# Exploring a minibinder's interface with a WbuC cupin domain

The surface this binder covers has three neighboring parts: a helix near the target's N terminus, a strand lined with polar and positively charged side chains, and a pair of loops that display aromatic rings and a proline. It belongs to the cupin fold metalloprotein WbuC, a cupin domain-containing protein from Sphingomonadaceae.

Target sequence: MEAIDRTFLETLGRQAAASPRRRQHFNLHTSYADPCQRLVNYLWHDSYIRPHRHSADPKPETLIALQGQMGCIDFDGNGNVVSVVRFGAGSDCAAIIVEPGEWHTVVALTEAAALLEVKAGPFDPSAAKEPALWAAEEGSDAANVYLARLQALFG

The starting design is a helical minibinder of 92 residues: SSFLDSLSKEELEKLKNIIISILKYLKKKGEKKALFELIDLIFKVYRKQFGGSRIALQRAVDESDDDSSESNVRRFFFNLFNQADNVVEDFY

Predicted structure:
Amino acid sequence: MEAIDRTFLETLGRQAAASPRRRQHFNLHTSYADPCQRLVNYLWHDSYIRPHRHSADPKPETLIALQGQMGCIDFDGNGNVVSVVRFGAGSDCAAIIVEPGEWHTVVALTEAAALLEVKAGPFDPSAAKEPALWAAEEGSDAANVYLARLQALFG
Amino acid sequence: SSFLDSLSKEELEKLKNIIISILKYLKKKGEKKALFELIDLIFKVYRKQFGGSRIALQRAVDESDDDSSESNVRRFFFNLFNQADNVVEDFY
Repeated sequence: MEAIDRTFLETLGRQAAASPRRRQHFNLHTSYADPCQRLVNYLWHDSYIRPHRHSADPKPETLIALQGQMGCIDFDGNGNVVSVVRFGAGSDCAAIIVEPGEWHTVVALTEAAALLEVKAGPFDPSAAKEPALWAAEEGSDAANVYLARLQALFG
Repeated sequence: SSFLDSLSKEELEKLKNIIISILKYLKKKGEKKALFELIDLIFKVYRKQFGGSRIALQRAVDESDDDSSESNVRRFFFNLFNQADNVVEDFY
């Protein structure tokens, strides 16, 4: 039995802080053939995840809050916001389900946050996620402004 | 014991950097199958030597502050897997 405890998340948070992306992905499986793909993602408030979808291998993605509060944002194909949902600490929502092929991203609403993502395996390496061309690139000058606008959708 | 146990801290760092450079190269070239097969092979080497989960690996590294051969090899795998996860994040 292995625990995703506070010490595990604190170490992941330190790695996220040192990462240029200000987040740290952690795959819990040790094989990409695993029928149950699971990962933890720890993200700081200034971590920008470019809106994206999985058009080549569309699967539902379940996102469960482990720490802090986050916002999930759905978009149409032109970059218009379709819906927003808060989840995690201080909300009445523990988890989000992103339907197959939806344009989406997640933003942290607290100083830091962590989520567990679950989706069907096996992982198909030929099916890359599709970044939204209407959204700022990660690491660009525009990314910080865009992230702040996305976070402002939640108040 | 293994070949990795015979390497110094500096040699382990160099080996880790070489492996990460290969992973980044395979990703850049679009050699996705080879990329994931190499990471799966690295997982197999780790499991054979330690037999533990990745969570157990992180806990062992977080609790250790010595320079023993075993601790250095654990840090090698821990840092290698974290960087491999960052390389493959774009596919998730």

At the outset, the binder's second helix lies against target Y32, F123 and P125. Its third helix meets target F8, T11 and F26, while its fourth follows the target from R21 to N27.

All structures and outcomes here come from computation, so they are plausible predictions that no experiment has checked. Each candidate makes one or more substitutions in the template, the best design so far, and is compared with it.

## K32R, F36Y and D85N

The first candidate combines K32R and F36Y in helix 2 with D85N in helix 4. It ranks lower, and the starting design remains the template.

Arginine keeps the lysine's contact with target P125 and also reaches A128, while tyrosine touches the same residues as phenylalanine did. Binder N85 gives up the aspartate's hydrogen bonds to target N27 for one to the H25 backbone. The binder's terminal Y92 also loses two hydrogen bonds. With three substitutions at once, the drop cannot be assigned to any one.

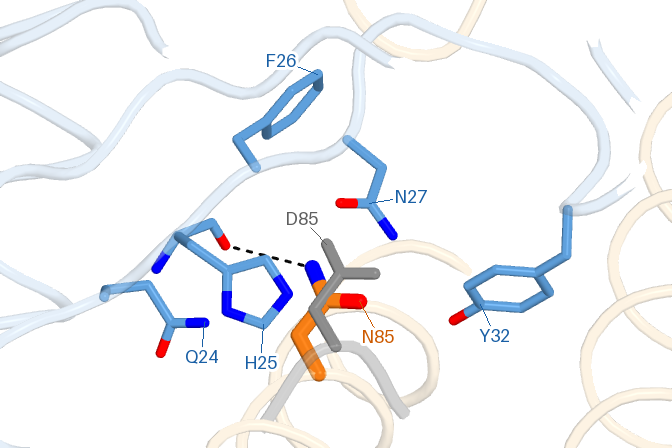
D85N beside target H25, F26 and N27, with the old side chain in gray, the new one in orange and target residues in blue. Each close-up shows one of several predicted models, with close polar atoms joined by dashes; the description keeps to bonds found in a majority of the models.

## Y92Q

Replacing the binder's C-terminal tyrosine with glutamine, Y92Q, gives a candidate that ranks higher. It becomes the template.

The tyrosine nestles among target H25, Y32, L39, K119 and F123 and hydrogen bonds to H29 and Q37. Glutamine lets those contacts go, bonds to target N27, and keeps the backbone hydrogen bonds to H54 and K119. Binder E89 gains a backbone bond to target K129. A slimmer, flexible polar group may fit this partly polar site more comfortably, even though it touches less.

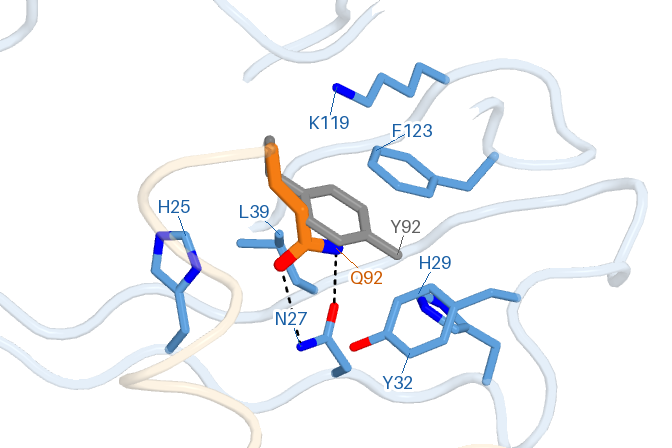
Y92Q among target H25, N27, Y32, L39 and F123.

## V88R, D90M and F91W

Three substitutions near the end of helix 4, V88R, D90M and F91W, are strongly disfavored by the calculation, and the template stays.

The model cannot place this binder reliably, so there are no new contacts to read. In the template, V88 only grazes target Y32, D90 forms a salt bridge with target R21, and F91 rests against target A128. Removing the acid while enlarging two neighbors could cost both charge pairing and fit.

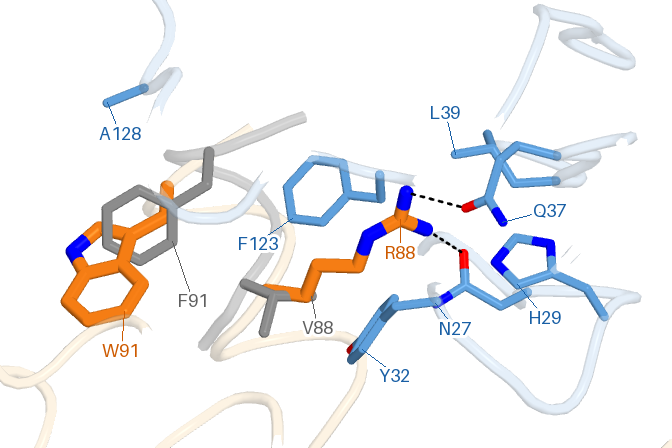
V88R and F91W with target Y32, F123 and A128.

## K32Q

On its own, K32Q in helix 2 ranks lower than the template and is dropped.

Both side chains touch target P125, so the local contact does not explain the result. The differences lie farther along the helix, where binder D40 trades contact with target Y32 for a hydrogen bond to S31, and binder R47 loses contacts with target T30. The helix may be sitting a little differently.

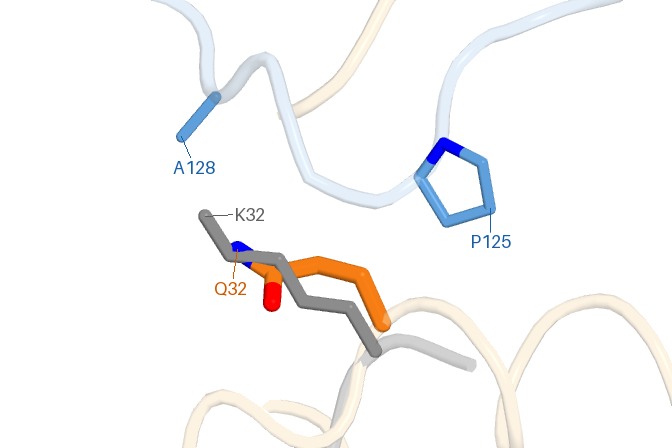
K32Q next to target P125 and A128.

## K32N, F36P and D85S

This candidate carries K32N, F36P and D85S. It ranks far lower, leaving the template as it is.

No dependable bound arrangement emerges. Proline at binder position 36 is a reasonable suspect, since it removes the ring that lies against target Y32, F123 and P125 and takes a backbone hydrogen bond donor out of helix 2. The other two substitutions also shorten interface side chains and could share the blame.

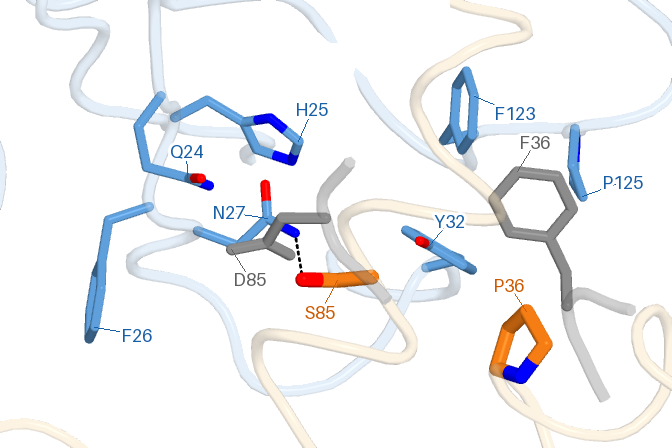
D85S and F36P with target H25, N27, Y32, F123 and P125.

## K32P, Q58M and N86Q

K32P, Q58M and N86Q alter helices 2, 3 and 4 respectively. The calculation strongly favors the combination, and all three pass into the new template.

The contacts change surprisingly little. Proline still meets target P125. Methionine lies against target F8, T11 and F26 as glutamine did, without the hydrogen bond to the F8 backbone. Binder Q86, one carbon longer than asparagine, keeps the bond to target Q24. Elsewhere, binder I55 gains contact with target F26, and binder F91 with target F123. A better overall seating is plausible, but this candidate cannot show which substitution provides it.

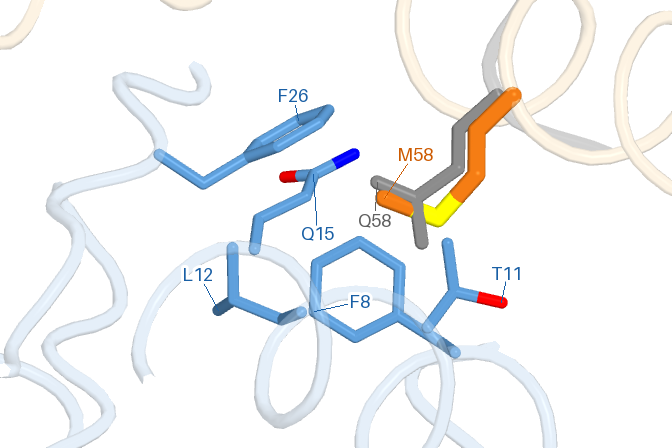
Q58M beside target F8, T11 and F26.

## M58Q

Reverting one of those substitutions, M58Q, leaves the ranking about the same. The template keeps its methionine.

Glutamine recovers the hydrogen bond to the target F8 backbone and still touches F8 and T11, though it loses F26. Polar bonding and nonpolar contact appear to be a fair trade here. The previous gain therefore probably comes from K32P, N86Q or both.

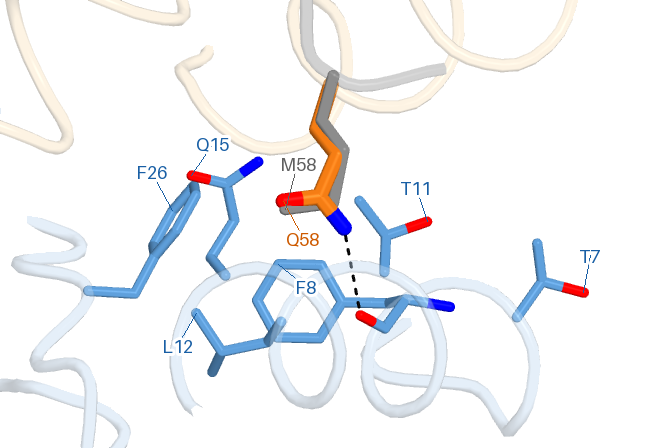
M58Q with target F8, T11 and F26.

## D62I

The calculation is essentially indifferent to D62I in helix 3, and the substitution is not carried forward.

Aspartate touches target T11 and hydrogen bonds to it. Isoleucine cannot make that bond, but it lies against both T7 and T11. Threonine offers a methyl group as well as a hydroxyl, which may be why either kind of partner is tolerated.

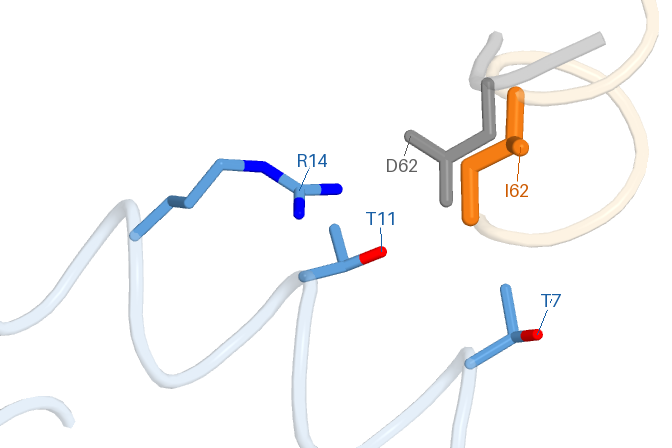
D62I near target T7, T11 and R14.

## S53G, R54I and D62S

Next come S53G, in the loop before helix 3, and R54I and D62S within that helix. The candidate falls far below the template and is set aside.

Binder position 53 has only marginal contact with target E2 either way, and S62 preserves the hydrogen bond to target T11. The clearest chemical change is at 54, where isoleucine touches target F26, L28 and T30 but cannot replace arginine's bond to the N27 backbone. That loss may matter, as may the extra flexibility of glycine.

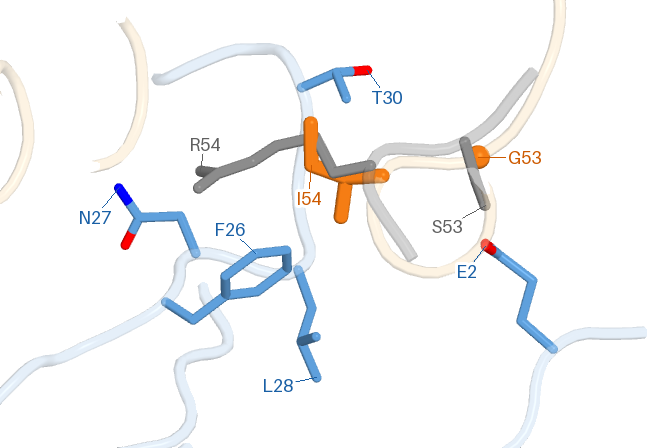
R54I and S53G with target E2, F26, N27, L28 and T30.

## N82T, D85S and Q86Y

Making N82T, D85S and Q86Y together in helix 4 is heavily disfavored. The template is unchanged.

The original residues form a row of hydrogen bonds to target Q15, Q24 and N27. Threonine and serine scarcely reach the target, and tyrosine leans against target R21 with no bond to Q24. The whole row disappears, which suggests that this face needs polar groups of suitable length, although the individual costs are unknown.

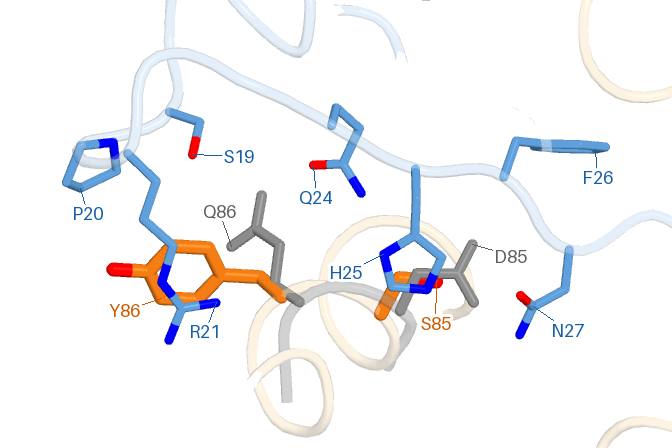
D85S and Q86Y alongside target R21, Q24, H25 and N27.

## F36M, D40E and R54Q

With F36M and D40E in helix 2 and R54Q in helix 3, the design ranks far lower, so none is kept.

Methionine touches the same target residues as phenylalanine, namely Y32, F123 and P125, but has no flat ring to set against them. Glutamate keeps the bond to the target Y32 backbone and adds one to S31. Binder Q54 contacts target F26 and T30 but lacks arginine's backbone bond to N27. Losing the ring or the arginine could explain the drop.

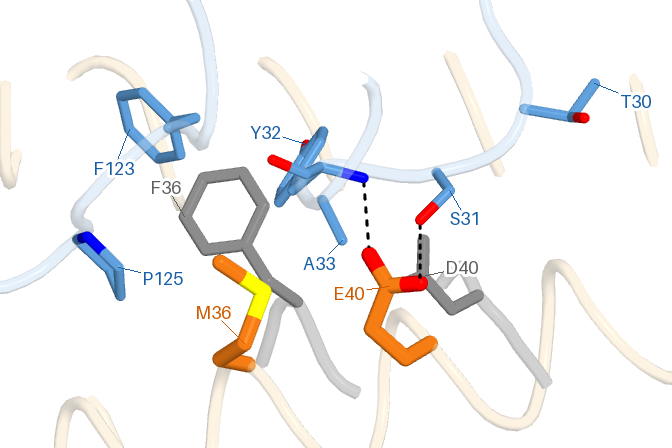
D40E and F36M with target S31, Y32, F123 and P125.

## I39L, R54E and E89D

The calculation strongly disfavors a candidate bearing I39L, R54E and E89D, and the template holds.

Leucine in helix 2 makes fuller contact with target Y32. The shorter acid in helix 4 retains salt bridges to target R21 and R23 but no longer touches H25. Glutamate at binder position 54 reverses the charge and cannot donate a side-chain hydrogen bond to the target backbone. Every replacement of R54 so far accompanies a large drop, which hints that arginine matters, though it has never been changed alone.

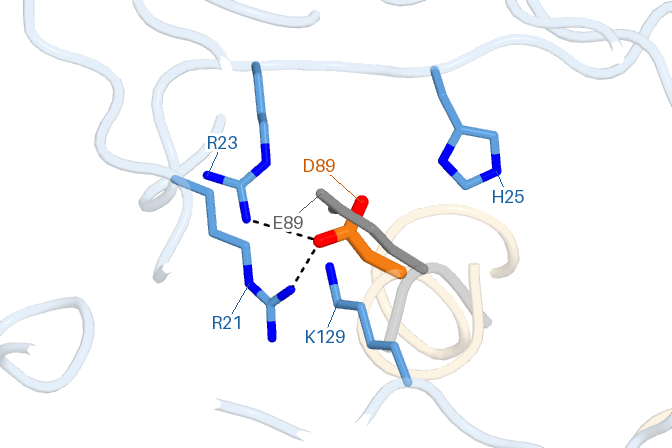
E89D near target R21, R23 and H25.

## E89P

The single substitution E89P ranks far lower and is discarded.

The template's glutamate pairs with target R21 and R23 and lies against H25. With proline, the model finds no trustworthy placement for the binder. Proline both removes the charge and tends to disrupt a helix, and either effect could be responsible.

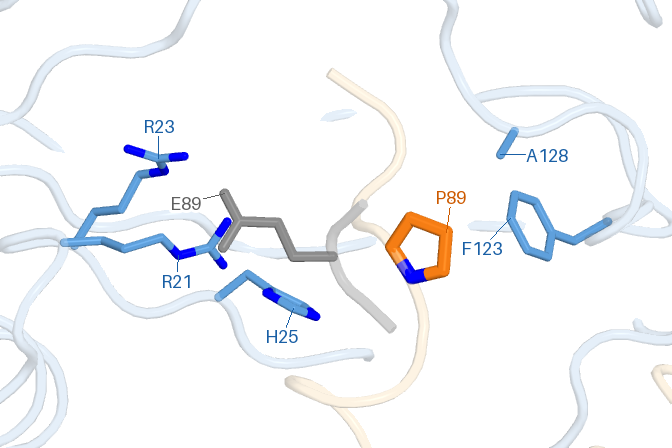
E89P with target R21, R23 and H25.

## F36R

Putting arginine into helix 2 through F36R sends the design far down the ranking. Phenylalanine stays in the template.

Arginine still touches target Y32 and P125, but exchanges close contact with F123 for a hydrogen bond to its backbone. Across the interface, binder E89 loses its salt bridge to target R23. A flexible, charged side chain seems a poor match for this cluster of rings, even with an added hydrogen bond.

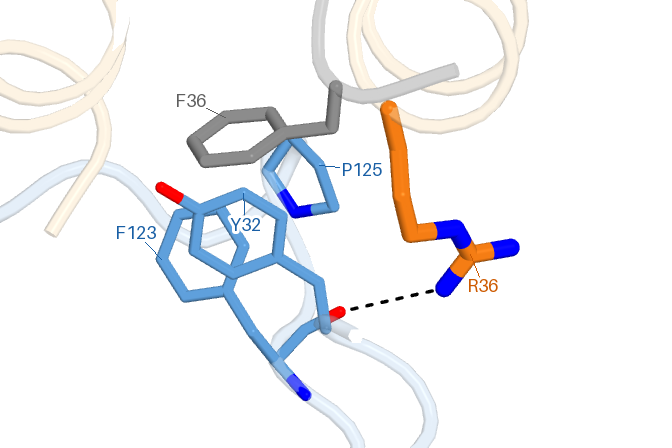
F36R against target Y32, F123 and P125.

## D85N

D85N now appears by itself and is favored by the calculation. This candidate becomes the template.

Aspartate hydrogen bonds to the side chain and backbone of target N27, whereas asparagine bonds to the H25 backbone. An amide can donate a hydrogen bond as well as accept one, which may suit the exposed edge of a strand. Binder R54 also moves its backbone bond from target N27 to H29, and binder S53 gains a bond to target E2.

The first candidate contained this same substitution, so its lower rank may reflect K32R, F36Y or the different template.

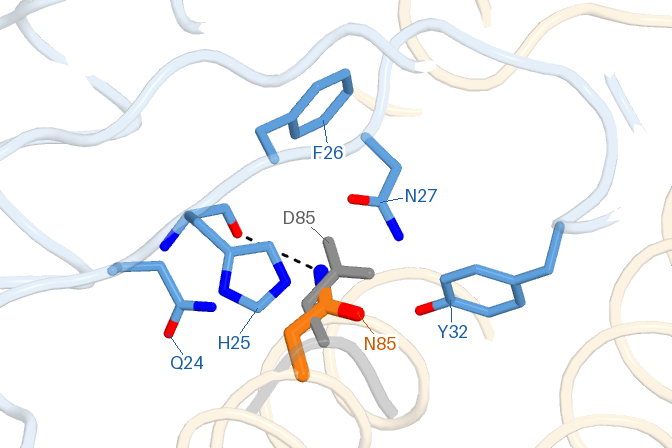
D85N alongside target H25, F26 and N27.

## Q86S

Shortening a helix 4 side chain with Q86S is strongly disfavored, and glutamine is retained.

In the current template, Q86 hydrogen bonds to target R21, Q24 and the backbone of R23. Serine only brushes R21 and Q24, and a regained salt bridge between binder E89 and target R21 does not compensate. Glutamine's reach and amide group probably both matter, in keeping with the possibility that N86Q contributed to the earlier gain.

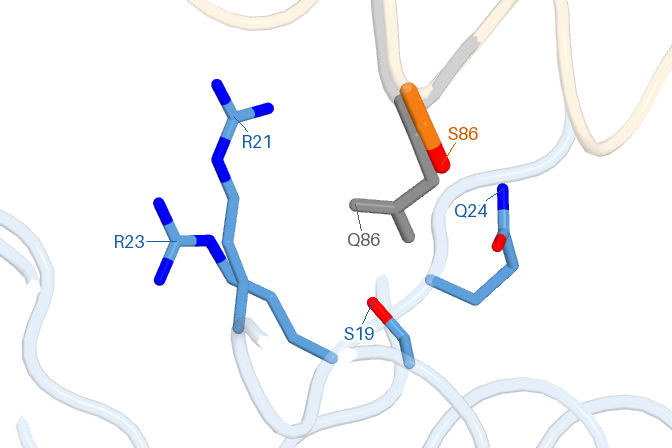
Q86S near target R21, R23 and Q24.

## Q92Y

Restoring the original terminal residue, Q92Y, ranks far lower, so the template keeps Q92.

Glutamine here hydrogen bonds to target H25 and touches Y32 and F123. Tyrosine lies against target H25, L39 and F123 and makes a backbone bond to H54, but the bond to H25 is gone, as is binder E89's backbone bond to target K129. The ring may be awkward to accommodate. Glutamine wins this comparison in both templates tested.

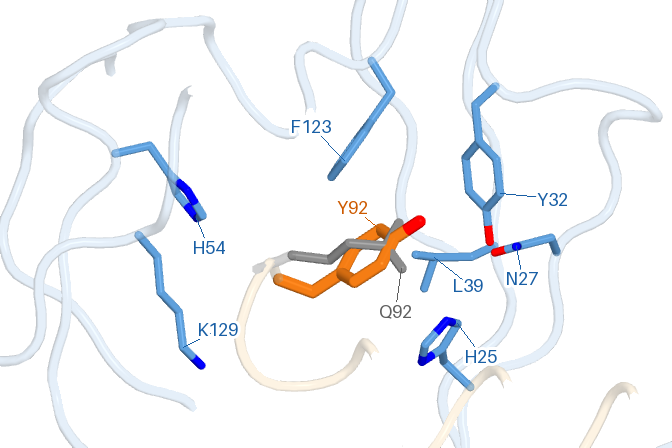
Q92Y among target H25, Y32, L39, H54 and F123.

## The resulting design

The best design overall carries K32P, Q58M, D85N, Q86 from the N86Q substitution, and Y92Q. It ranks far higher than the starting design, and its interface is predicted with confidence.

Final sequence: SSFLDSLSKEELEKLKNIIISILKYLKKKGEPKALFELIDLIFKVYRKQFGGSRIALMRAVDESDDDSSESNVRRFFFNLFNQANQVVEDFQ

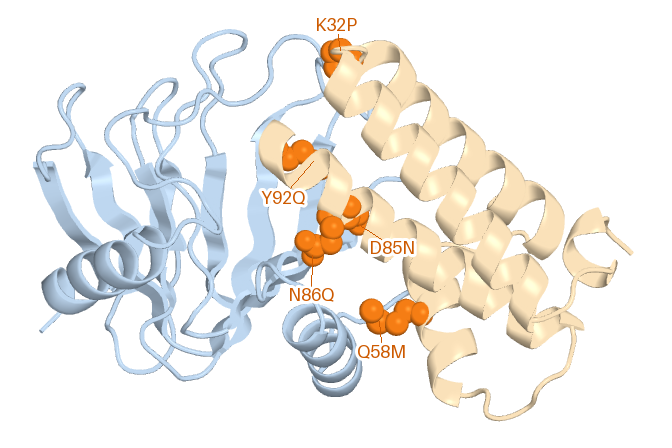
The final complex, with the target in pale blue, the binder in pale orange and side chains that differ from the start as orange spheres.

## What this target wants from a binder

Along the target's R21 to H25 stretch, the predictions favor amides on helix 4: asparagine at binder position 85 for the H25 backbone, and glutamine at 86 to reach R21, R23 and Q24. At the binder's C terminus they prefer glutamine to tyrosine. The best design also keeps N82 against target Q15 and Q24, and the acids E89 and D90 opposite the target's arginines, though their individual roles are less well established.

Against target Y32, F123 and P125, the predictions favor phenylalanine at binder position 36, with the neighboring P32 part of the best combination. On helix 3 they lean toward keeping R54, which bonds to the target backbone. Positions 58 and 62 appear more forgiving, each accepting a polar or a nonpolar side chain.

The calculations argue against proline at binder position 89, arginine at 36 and serine at 86 and, more mildly, against trading lysine for glutamine at 32. Candidates that shorten several polar side chains on helix 4, or crowd its end with larger residues, are also disfavored.